# Replacements in an antibody Fv against a glutaredoxin domain

The target is a glutaredoxin domain-containing protein from Protostomia: MGGAKDFVDGLINNRKVVVFSKSQCSYCHKAKAVLEGQQIKPGAMEWVDIDGRPDCSEIQDYMKVLTGARSVPRVFINGKFFGGGDDTVAASKNGKLAQLLKEAQAV

The starting Fv is: VH: EVKLVESGGGLVAPGGSLKLSCAASGFTFSYFKMSWVRQTPEKRLEWVAYIYGIEGWTYYPDTVKGRFTISRDNAKNTLYLQMSSLKSEDTAIYYCIRENALSKYWGQGTTLTVSS VL: DVLMTQTPLSLPVSLGDQASISCRSSQTLQKYTGFIYLEWYLQKPGQSPKLLIYRVSNRASGVPDRFSGSGSGTDFTLKISRVEAEDLGVYYCFQDGFNSRTFGGGTKLEIK

Computed backbone of the complex, before any changes:
Amino acid sequence: MGGAKDFVDGLINNRKVVVFSKSQCSYCHKAKAVLEGQQIKPGAMEWVDIDGRPDCSEIQDYMKVLTGARSVPRVFINGKFFGGGDDTVAASKNGKLAQLLKEAQAV
Amino acid sequence: EVKLVESGGGLVAPGGSLKLSCAASGFTFSYFKMSWVRQTPEKRLEWVAYIYGIEGWTYYPDTVKGRFTISRDNAKNTLYLQMSSLKSEDTAIYYCIRENALSKYWGQGTTLTVSS
Amino acid sequence: DVLMTQTPLSLPVSLGDQASISCRSSQTLQKYTGFIYLEWYLQKPGQSPKLLIYRVSNRASGVPDRFSGSGSGTDFTLKISRVEAEDLGVYYCFQDGFNSRTFGGGTKLEIK
Repeated sequence: MGGAKDFVDGLINNRKVVVFSKSQCSYCHKAKAVLEGQQIKPGAMEWVDIDGRPDCSEIQDYMKVLTGARSVPRVFINGKFFGGGDDTVAASKNGKLAQLLKEAQAV
Repeated sequence: EVKLVESGGGLVAPGGSLKLSCAASGFTFSYFKMSWVRQTPEKRLEWVAYIYGIEGWTYYPDTVKGRFTISRDNAKNTLYLQMSSLKSEDTAIYYCIRENALSKYWGQGTTLTVSS
Repeated sequence: DVLMTQTPLSLPVSLGDQASISCRSSQTLQKYTGFIYLEWYLQKPGQSPKLLIYRVSNRASGVPDRFSGSGSGTDFTLKISRVEAEDLGVYYCFQDGFNSRTFGGGTKLEIK
């Protein structure tokens, strides 16, 4: 069985960091820059632009179930929802992002 | 329909080894983190190991680290648990688990008994 | 590791009673952000455990609304408003918010 739910469930449980994003999203760009500065292990992060996918709306509907919102970015660490773009930037500035990534063994 | 079928349980003497298998079907196996969970005769549940789908990263609690190895064959849609240096406290029903974001799919279990 | 302590170990009831099961963790399950990943399972005789509640208070698909979960921090509760025969079995809490995932010791719900 395939589908948006299986795709999302599989991804977030198959990488240590997963970000659902859209290509023209400024908060997504900010989150990406922050995460790329964290020396994440090769293969540990998956960045997913969903706006080119035929199931984009279904993925966003499932994001609302998982996180409470359809908005991007949606950042998952170790299979659990961490936050959006603002959360990621704030956690970078206060050192919590580095701590969470270390706890997930993503660095 | 998601289906997880464990096999390979049996009776083993202390110090022995046994390999469990879990045949998976009804989903794209390589997409999913998989786990083993055991239930002792006292009905305690203990999470035993997990393994990521593609990169194969693993995690073990201290109780089994060094004695148990979780592995997978994505081409055969099969999850394994290789157990060695078995102790009486390893006696349990062992369940195969598929990890979902909000839930877990459990197999039916296979029984290991460690007894002299 | 996060120790999960369930009380009571055995809970005798009459059908139609309200039942309440407590689960306490040795450290807060609240993370920096996001949700509390605390689950409740029911295991009926001869079956594998079945998910009842995820993320503290959300009923899994097909679970009757007489089941409710609540709590925060280190203190969590499962309530059954009117116990039916199909509810008998062993209840487990489970935390899934850390790498070391841990179950409570179980509570057997049984007839007086």

Numbering is sequential along each chain, not by an antibody scheme. The heavy-chain loops sit around target Asn13, Asn14 and Lys16 and reach Leu66. The light-chain loops cover the target strand carrying Lys80, Phe81 and Phe82, plus the nearby helix with Lys96 and Leu100. Every structure and outcome here is computed, with nothing measured in an assay.

## Heavy-chain Phe32 to Thr, light-chain Gly34 to Ser

Phe32 rests on target Asp9 and Gly10, while Gly34 grazes target Phe81. The mutant comes out ahead of the start in the prediction, so both replacements stay.

Neither new residue makes much contact. However, heavy-chain Tyr31 now covers target Gly10 and heavy-chain Lys33 hydrogen-bonds to target Asn78, so the benefit may be indirect.

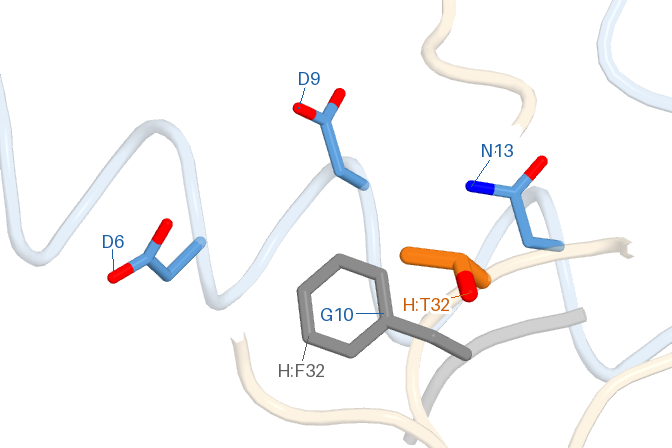
Heavy-chain Phe32 to Thr near target Asp9, Gly10 and Asn13, with the old side chain gray, the new one orange and target residues blue. Here and below, any dashes link polar atoms that lie close in one sampled model; a bond that most other predictions lack is treated as absent in the text.

## Heavy-chain Tyr52 to Ala and Thr58 to Lys, light-chain Tyr32 to Ser

Tyr52 lies along target Asn13 through Lys16 and hydrogen-bonds to Asn78. Thr58 only brushes target Gln105, and Tyr32 target Phe82. This mutant is predicted to bind worse than the best design so far.

Ala52 hardly reaches the target, and Lys58 and Ser32 add little. Losing the broad Tyr52 contact is the likeliest cost.

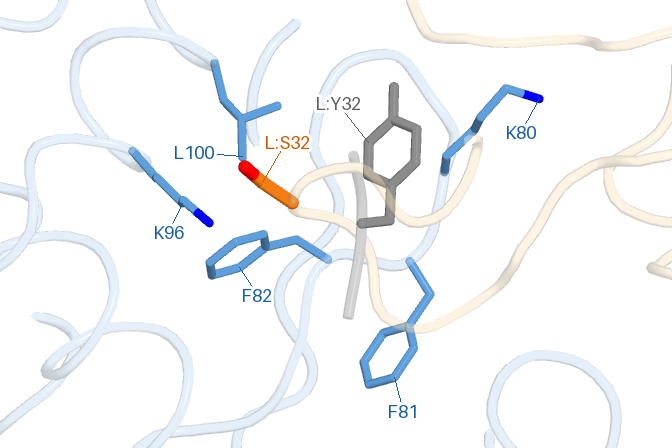
Light-chain Tyr32 to Ser near target Phe82, Lys96 and Leu100.

## Heavy-chain Lys33 to Arg

Lys33 touches target Asn13 and hydrogen-bonds to Asn78. The calculation finds little difference, so Lys stays.

Arg keeps those contacts, suggesting that either long donor serves, although it brings positive charge close to target Lys80.

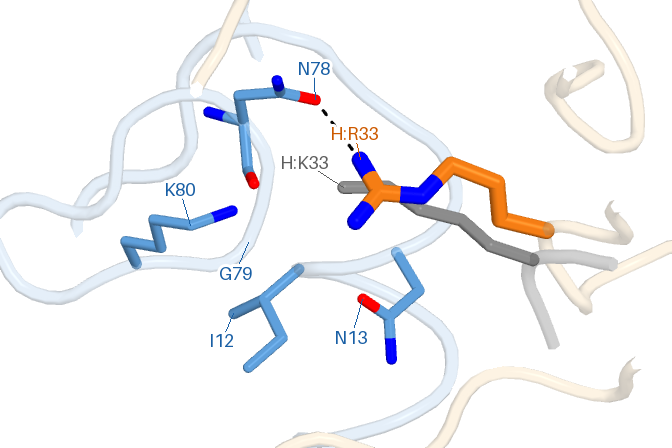
Heavy-chain Lys33 to Arg near target Asn13, Asn78 and Lys80.

## Heavy-chain Ser30 to Glu, Tyr31 to Phe and Glu99 to Arg

Ser30 and Tyr31 hydrogen-bond through their backbones to target Asn14 and Asn13, respectively. Tyr31 also covers target Gly10, and Glu99 skims Asn13. The calculation strongly disfavors this mutant.

Those contacts survive, so they don't explain the drop. Heavy-chain Lys33 and Tyr50 lose hydrogen bonds to target Asn78, perhaps because reversing the charge at position 99 disturbs the loops.

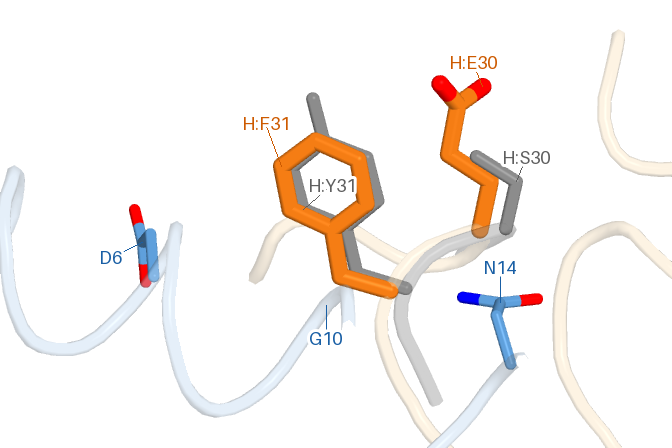
Heavy-chain Tyr31 to Phe and Ser30 to Glu near target Asp6, Gly10 and Asn14.

## Heavy-chain Gly53 to Phe, light-chain Lys31 to Arg and Phe35 to Met

The Gly53 backbone bonds to target Asn13 and Asn14. Lys31 pairs with target Glu103, and Phe35 rests on target Thr67 and Phe81. Together, the replacements come out behind in the prediction.

Arg31 and Met35 retain the old contacts, though Arg31 approaches positively charged target Lys96. Phe53 loses the Asn13 bond, so this tight approach may need glycine.

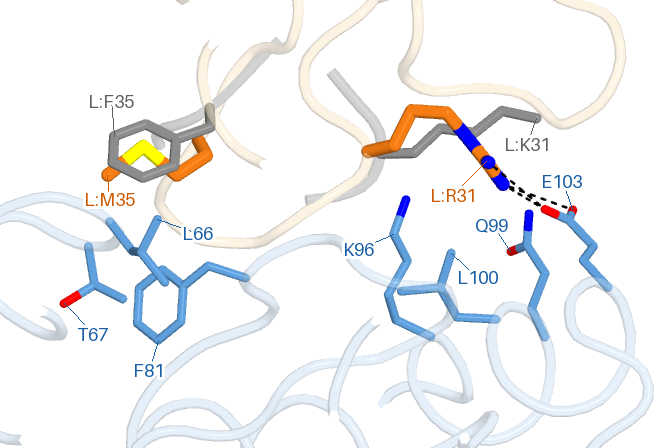
Light-chain Phe35 to Met and Lys31 to Arg near target Thr67, Phe81, Lys96 and Glu103.

## Light-chain Arg55 to Phe and Asp96 to Gln

Arg55 hydrogen-bonds to the target Leu66 backbone, and Asp96 forms a salt bridge with target Lys80. Predicted binding is much weaker.

Phe55 cannot donate that bond, and neutral Gln96 still touches Lys80 but cannot balance its charge. Either loss could be responsible.

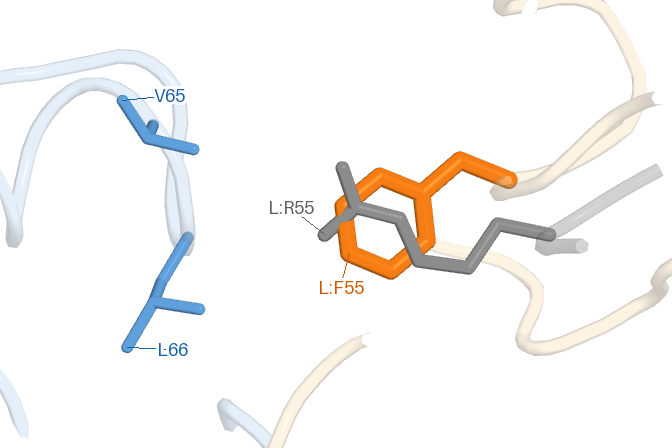
Light-chain Arg55 to Phe beside target Val65 and Leu66.

## Heavy-chain Ala101 to Thr, light-chain Tyr32 to Asp and Phe35 to Asn

Ala101 sits loosely by target Ile12 and Leu66, Tyr32 grazes target Phe82, and Phe35 lies on target Thr67 and Phe81. The prediction is about level, and none is kept.

Thr101 hydrogen-bonds to target Asp9 and Asn13, Asp32 pairs with target Lys96, and Asn35 bonds to the Leu66 backbone. These polar contacts may only repay the cost of shedding water and losing aromatic surface.

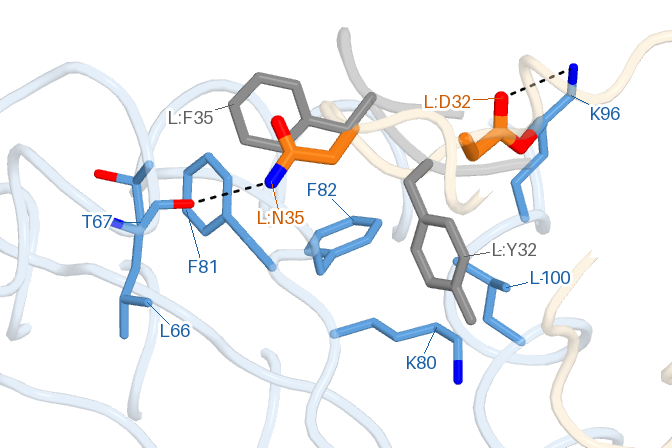
Light-chain Tyr32 to Asp and Phe35 to Asn near target Leu66, Phe81 and Lys96.

## Light-chain Lys31 to Leu, Tyr37 to Glu and Phe98 to Tyr

Lys31 pairs with target Glu103. Tyr37 touches target Lys80 and bonds to the Phe81 backbone, while Phe98 nestles among target Ile77, Lys80, Leu100, Glu103 and Ala104. The calculation again shows no clear change, so the design stands.

Leu31 finds target Leu100, Glu37 stays against Lys80 without the backbone bond, and Tyr98 only skims Glu103. The contacts don't explain why so many losses are tolerated.

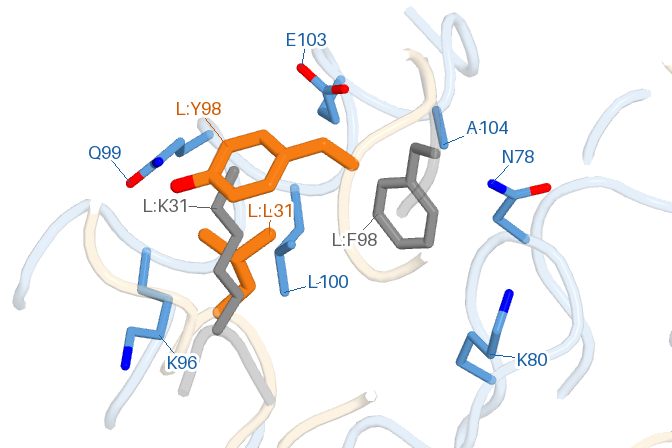
Light-chain Phe98 to Tyr and Lys31 to Leu near target Lys80, Leu100 and Glu103.

## Heavy-chain Tyr52 to Lys, light-chain Tyr32 to Phe and Phe98 to Ala

Tyr52 spans target Asn13 through Lys16, Tyr32 brushes target Phe82, and Phe98 occupies the patch around target Ile77 and Leu100. This mutant falls far behind in the prediction.

Lys52 keeps only the bond to target Asn78, and Ala98 vacates its patch. Phe32 settles on target Lys96, Gln99 and Leu100, apparently too little to compensate.

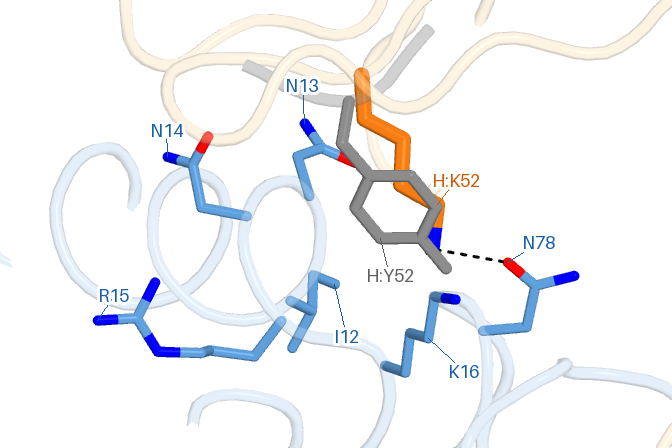
Heavy-chain Tyr52 to Lys near target Asn13, Lys16 and Asn78.

## Heavy-chain Ala101 to Ile, light-chain Phe35 to Tyr and Phe98 to Tyr

Ala101 barely reaches target Ile12 and Leu66. Phe35 contacts target Thr67 and Phe81, and Phe98 the target's Ile77 and Leu100 patch. The mutant is predicted to bind more tightly and becomes the best design so far.

Ile101 presses against Ile12 and Leu66, a good hydrophobic match. Tyr35 keeps its packing and adds a bond to the Thr67 backbone. Tyr98 moves onto target Glu103, while light-chain Tyr32 takes up the Ile77 patch. Any of these could contribute.

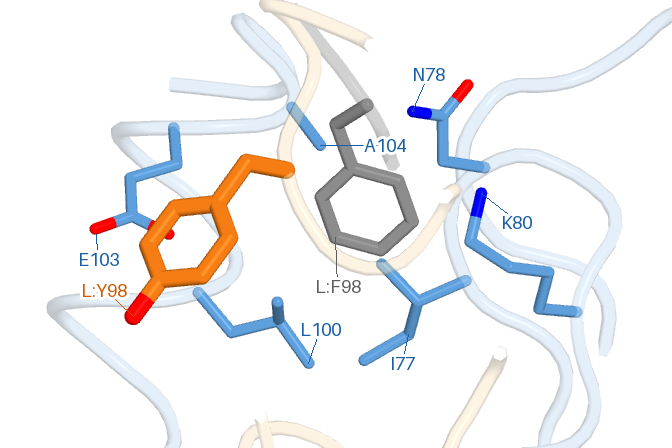
Light-chain Phe98 to Tyr near target Ile77, Leu100 and Glu103.

## Heavy-chain Tyr59 to Phe, light-chain Tyr35 to Asp

Tyr59 leans on target Gln105, and Tyr35 holds target Thr67 and Phe81. The pair is predicted to bind much worse.

Phe59 keeps its contact, but Asp35 hardly touches target Leu66 and Phe81. A short, charged side chain probably suits this largely nonpolar surface poorly.

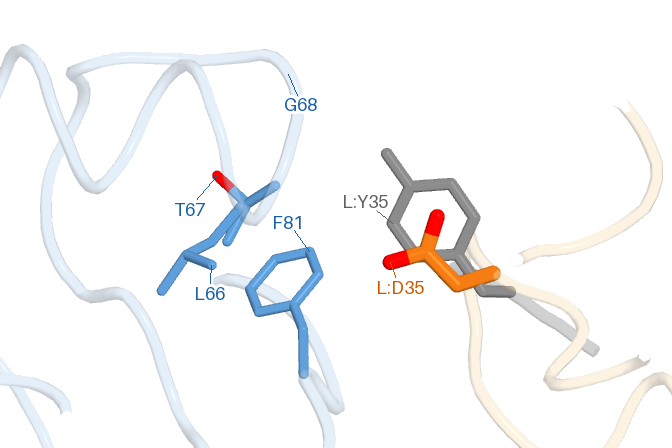
Light-chain Tyr35 to Asp near target Leu66, Thr67 and Phe81.

## Light-chain Ser34 to Pro and Arg55 to Ile

Ser34 now touches target Phe81 and hydrogen-bonds to the Phe82 backbone, while Arg55 bonds to the target Leu66 backbone. The calculation disfavors the mutant.

Pro34 keeps the Phe81 contact but has neither a backbone NH nor a hydroxyl, and Ile55 loses touch with the target. Missing backbone bonds plausibly explain the result.

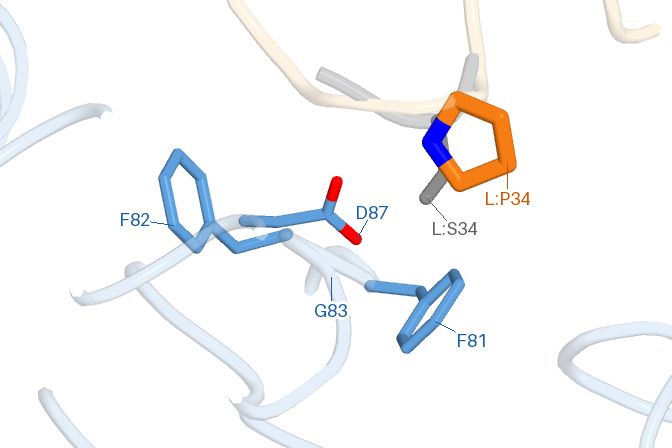
Light-chain Ser34 to Pro beside target Phe81 and Phe82.

## Heavy-chain Tyr59 to Phe and Leu102 to Asn

Tyr59 contacts target Gln105, and Leu102 sits against target Leu66. The mutant is predicted to bind more weakly.

Phe59 adds target Ala104, but polar Asn102 scarcely meets Leu66, and light-chain Arg55 loses its bond there. That loosened patch is the likelier cause, though Phe59 is never tested alone.

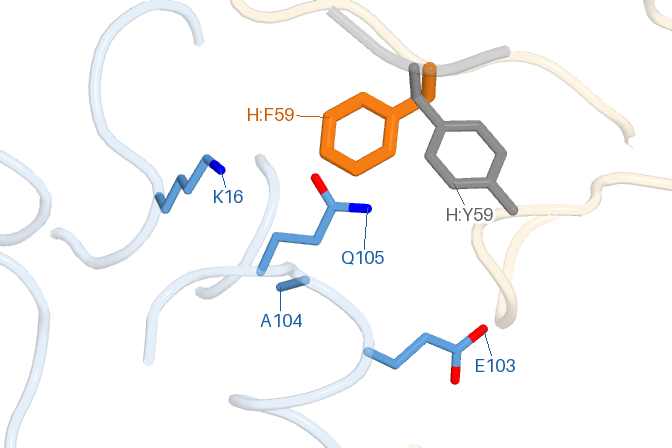
Heavy-chain Tyr59 to Phe near target Ala104 and Gln105.

## Heavy-chain Thr32 to Ser, light-chain Tyr35 to Arg and Tyr37 to Trp

Thr32 grazes target Asn13. Tyr35 and Tyr37 rest on the target and bond to its backbone at Thr67 and Phe81, respectively. This combination comes out behind in the prediction.

Ser32 changes little. Arg35 turns toward target Phe82 and pairs with Asp87, while Trp37 lies on Lys80 and Phe81. Both tyrosine hydrogen bonds vanish, which may outweigh the new salt bridge.

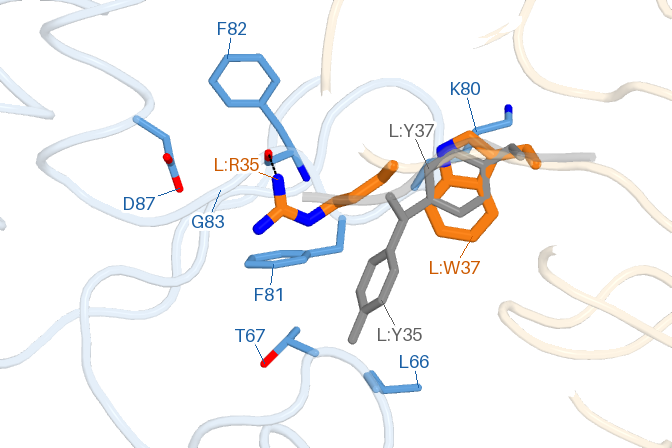
Light-chain Tyr35 to Arg and Tyr37 to Trp near target Thr67, Lys80, Phe81 and Asp87.

## Heavy-chain Tyr52 to Met, light-chain Gln30 to Asp and Tyr32 to Trp

Tyr52 covers target Asn13 through Lys16, and Gln30 has no stable contact. Tyr32 lies on target Ile77, Lys80, Phe82 and Leu100, bonding to the Ile77 backbone. The prediction is for weaker binding.

Met52 reaches only Asn13 and Asn14, Asp30 skims target Lys96, and Trp32 keeps the packing without the bond. Each Tyr52 replacement has accompanied a predicted loss, though never alone.

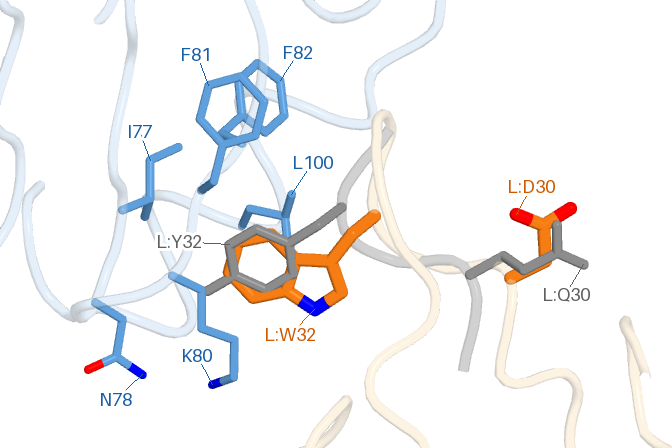
Light-chain Tyr32 to Trp and Gln30 to Asp near target Ile77, Phe82 and Leu100.

## Light-chain Thr33 to Tyr

Thr33 touches target Phe82 and Asp87 and hydrogen-bonds to the Phe82 backbone. The calculation favors this mutant, and the replacement is kept.

Tyr33 takes over the target's Ile77, Lys80, Phe82 and Leu100 patch, including the Ile77 backbone bond. Light-chain Tyr32 shifts to target Gln99, Leu100 and Glu103. Engaging both rings probably outweighs the lost threonine bonds and the salt bridge that light-chain Lys31 gives up.

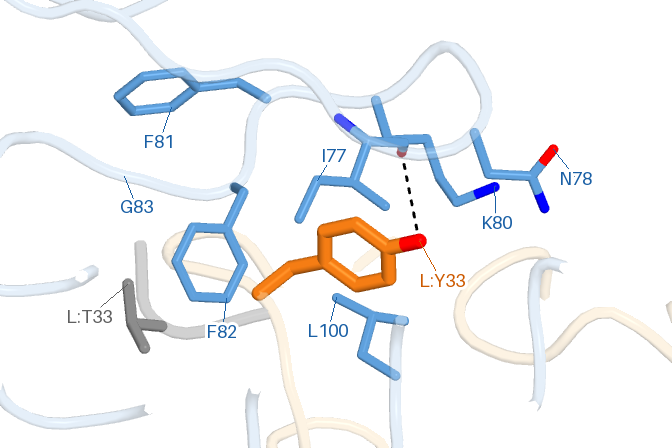
Light-chain Thr33 to Tyr near target Ile77, Lys80, Phe82 and Leu100.

## What this target wants from a binder

The best design overall is: VH: EVKLVESGGGLVAPGGSLKLSCAASGFTFSYTKMSWVRQTPEKRLEWVAYIYGIEGWTYYPDTVKGRFTISRDNAKNTLYLQMSSLKSEDTAIYYCIRENILSKYWGQGTTLTVSS VL: DVLMTQTPLSLPVSLGDQASISCRSSQTLQKYYSYIYLEWYLQKPGQSPKLLIYRVSNRASGVPDRFSGSGSGTDFTLKISRVEAEDLGVYYCFQDGYNSRTFGGGTKLEIK

It carries heavy-chain Thr32 and Ile101 and light-chain Tyr33, Ser34, Tyr35 and Tyr98. It is predicted to bind far better than the start, with a confidently modelled interface.

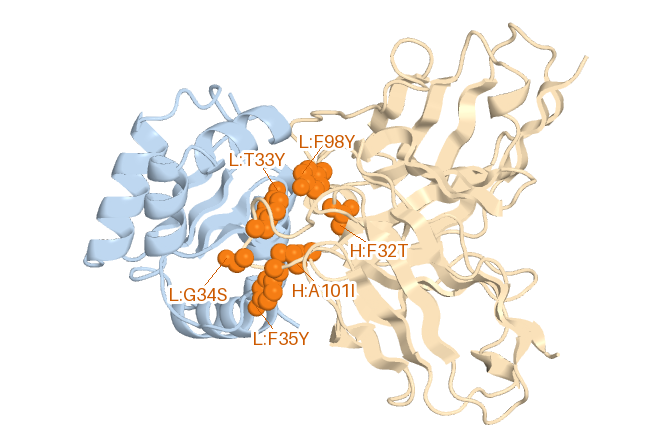
The final complex, with the target pale blue, the binder pale orange and side chains differing from the start as orange spheres.

On the heavy chain, the predictions favor Tyr52 and a small Gly53 against target Asn13 and Asn14, a long donor at position 33 for target Asn78, and aliphatic residues at 101 and 102 for target Ile12 and Leu66.

On the light chain, they favor tyrosines at 33 and 35, whose rings cover nonpolar surface while their hydroxyls reach the target backbone. Ser34, Tyr37 and Arg55 supply further backbone bonds, and acidic Asp96 answers target Lys80.

The predictions argue against removing the heavy-chain Tyr52 ring, putting charge at light-chain 35, or stripping the donors from light-chain 34 and 55. Only light-chain Tyr33 is isolated as a gain, and these other preferences are largely inferred from combined replacements.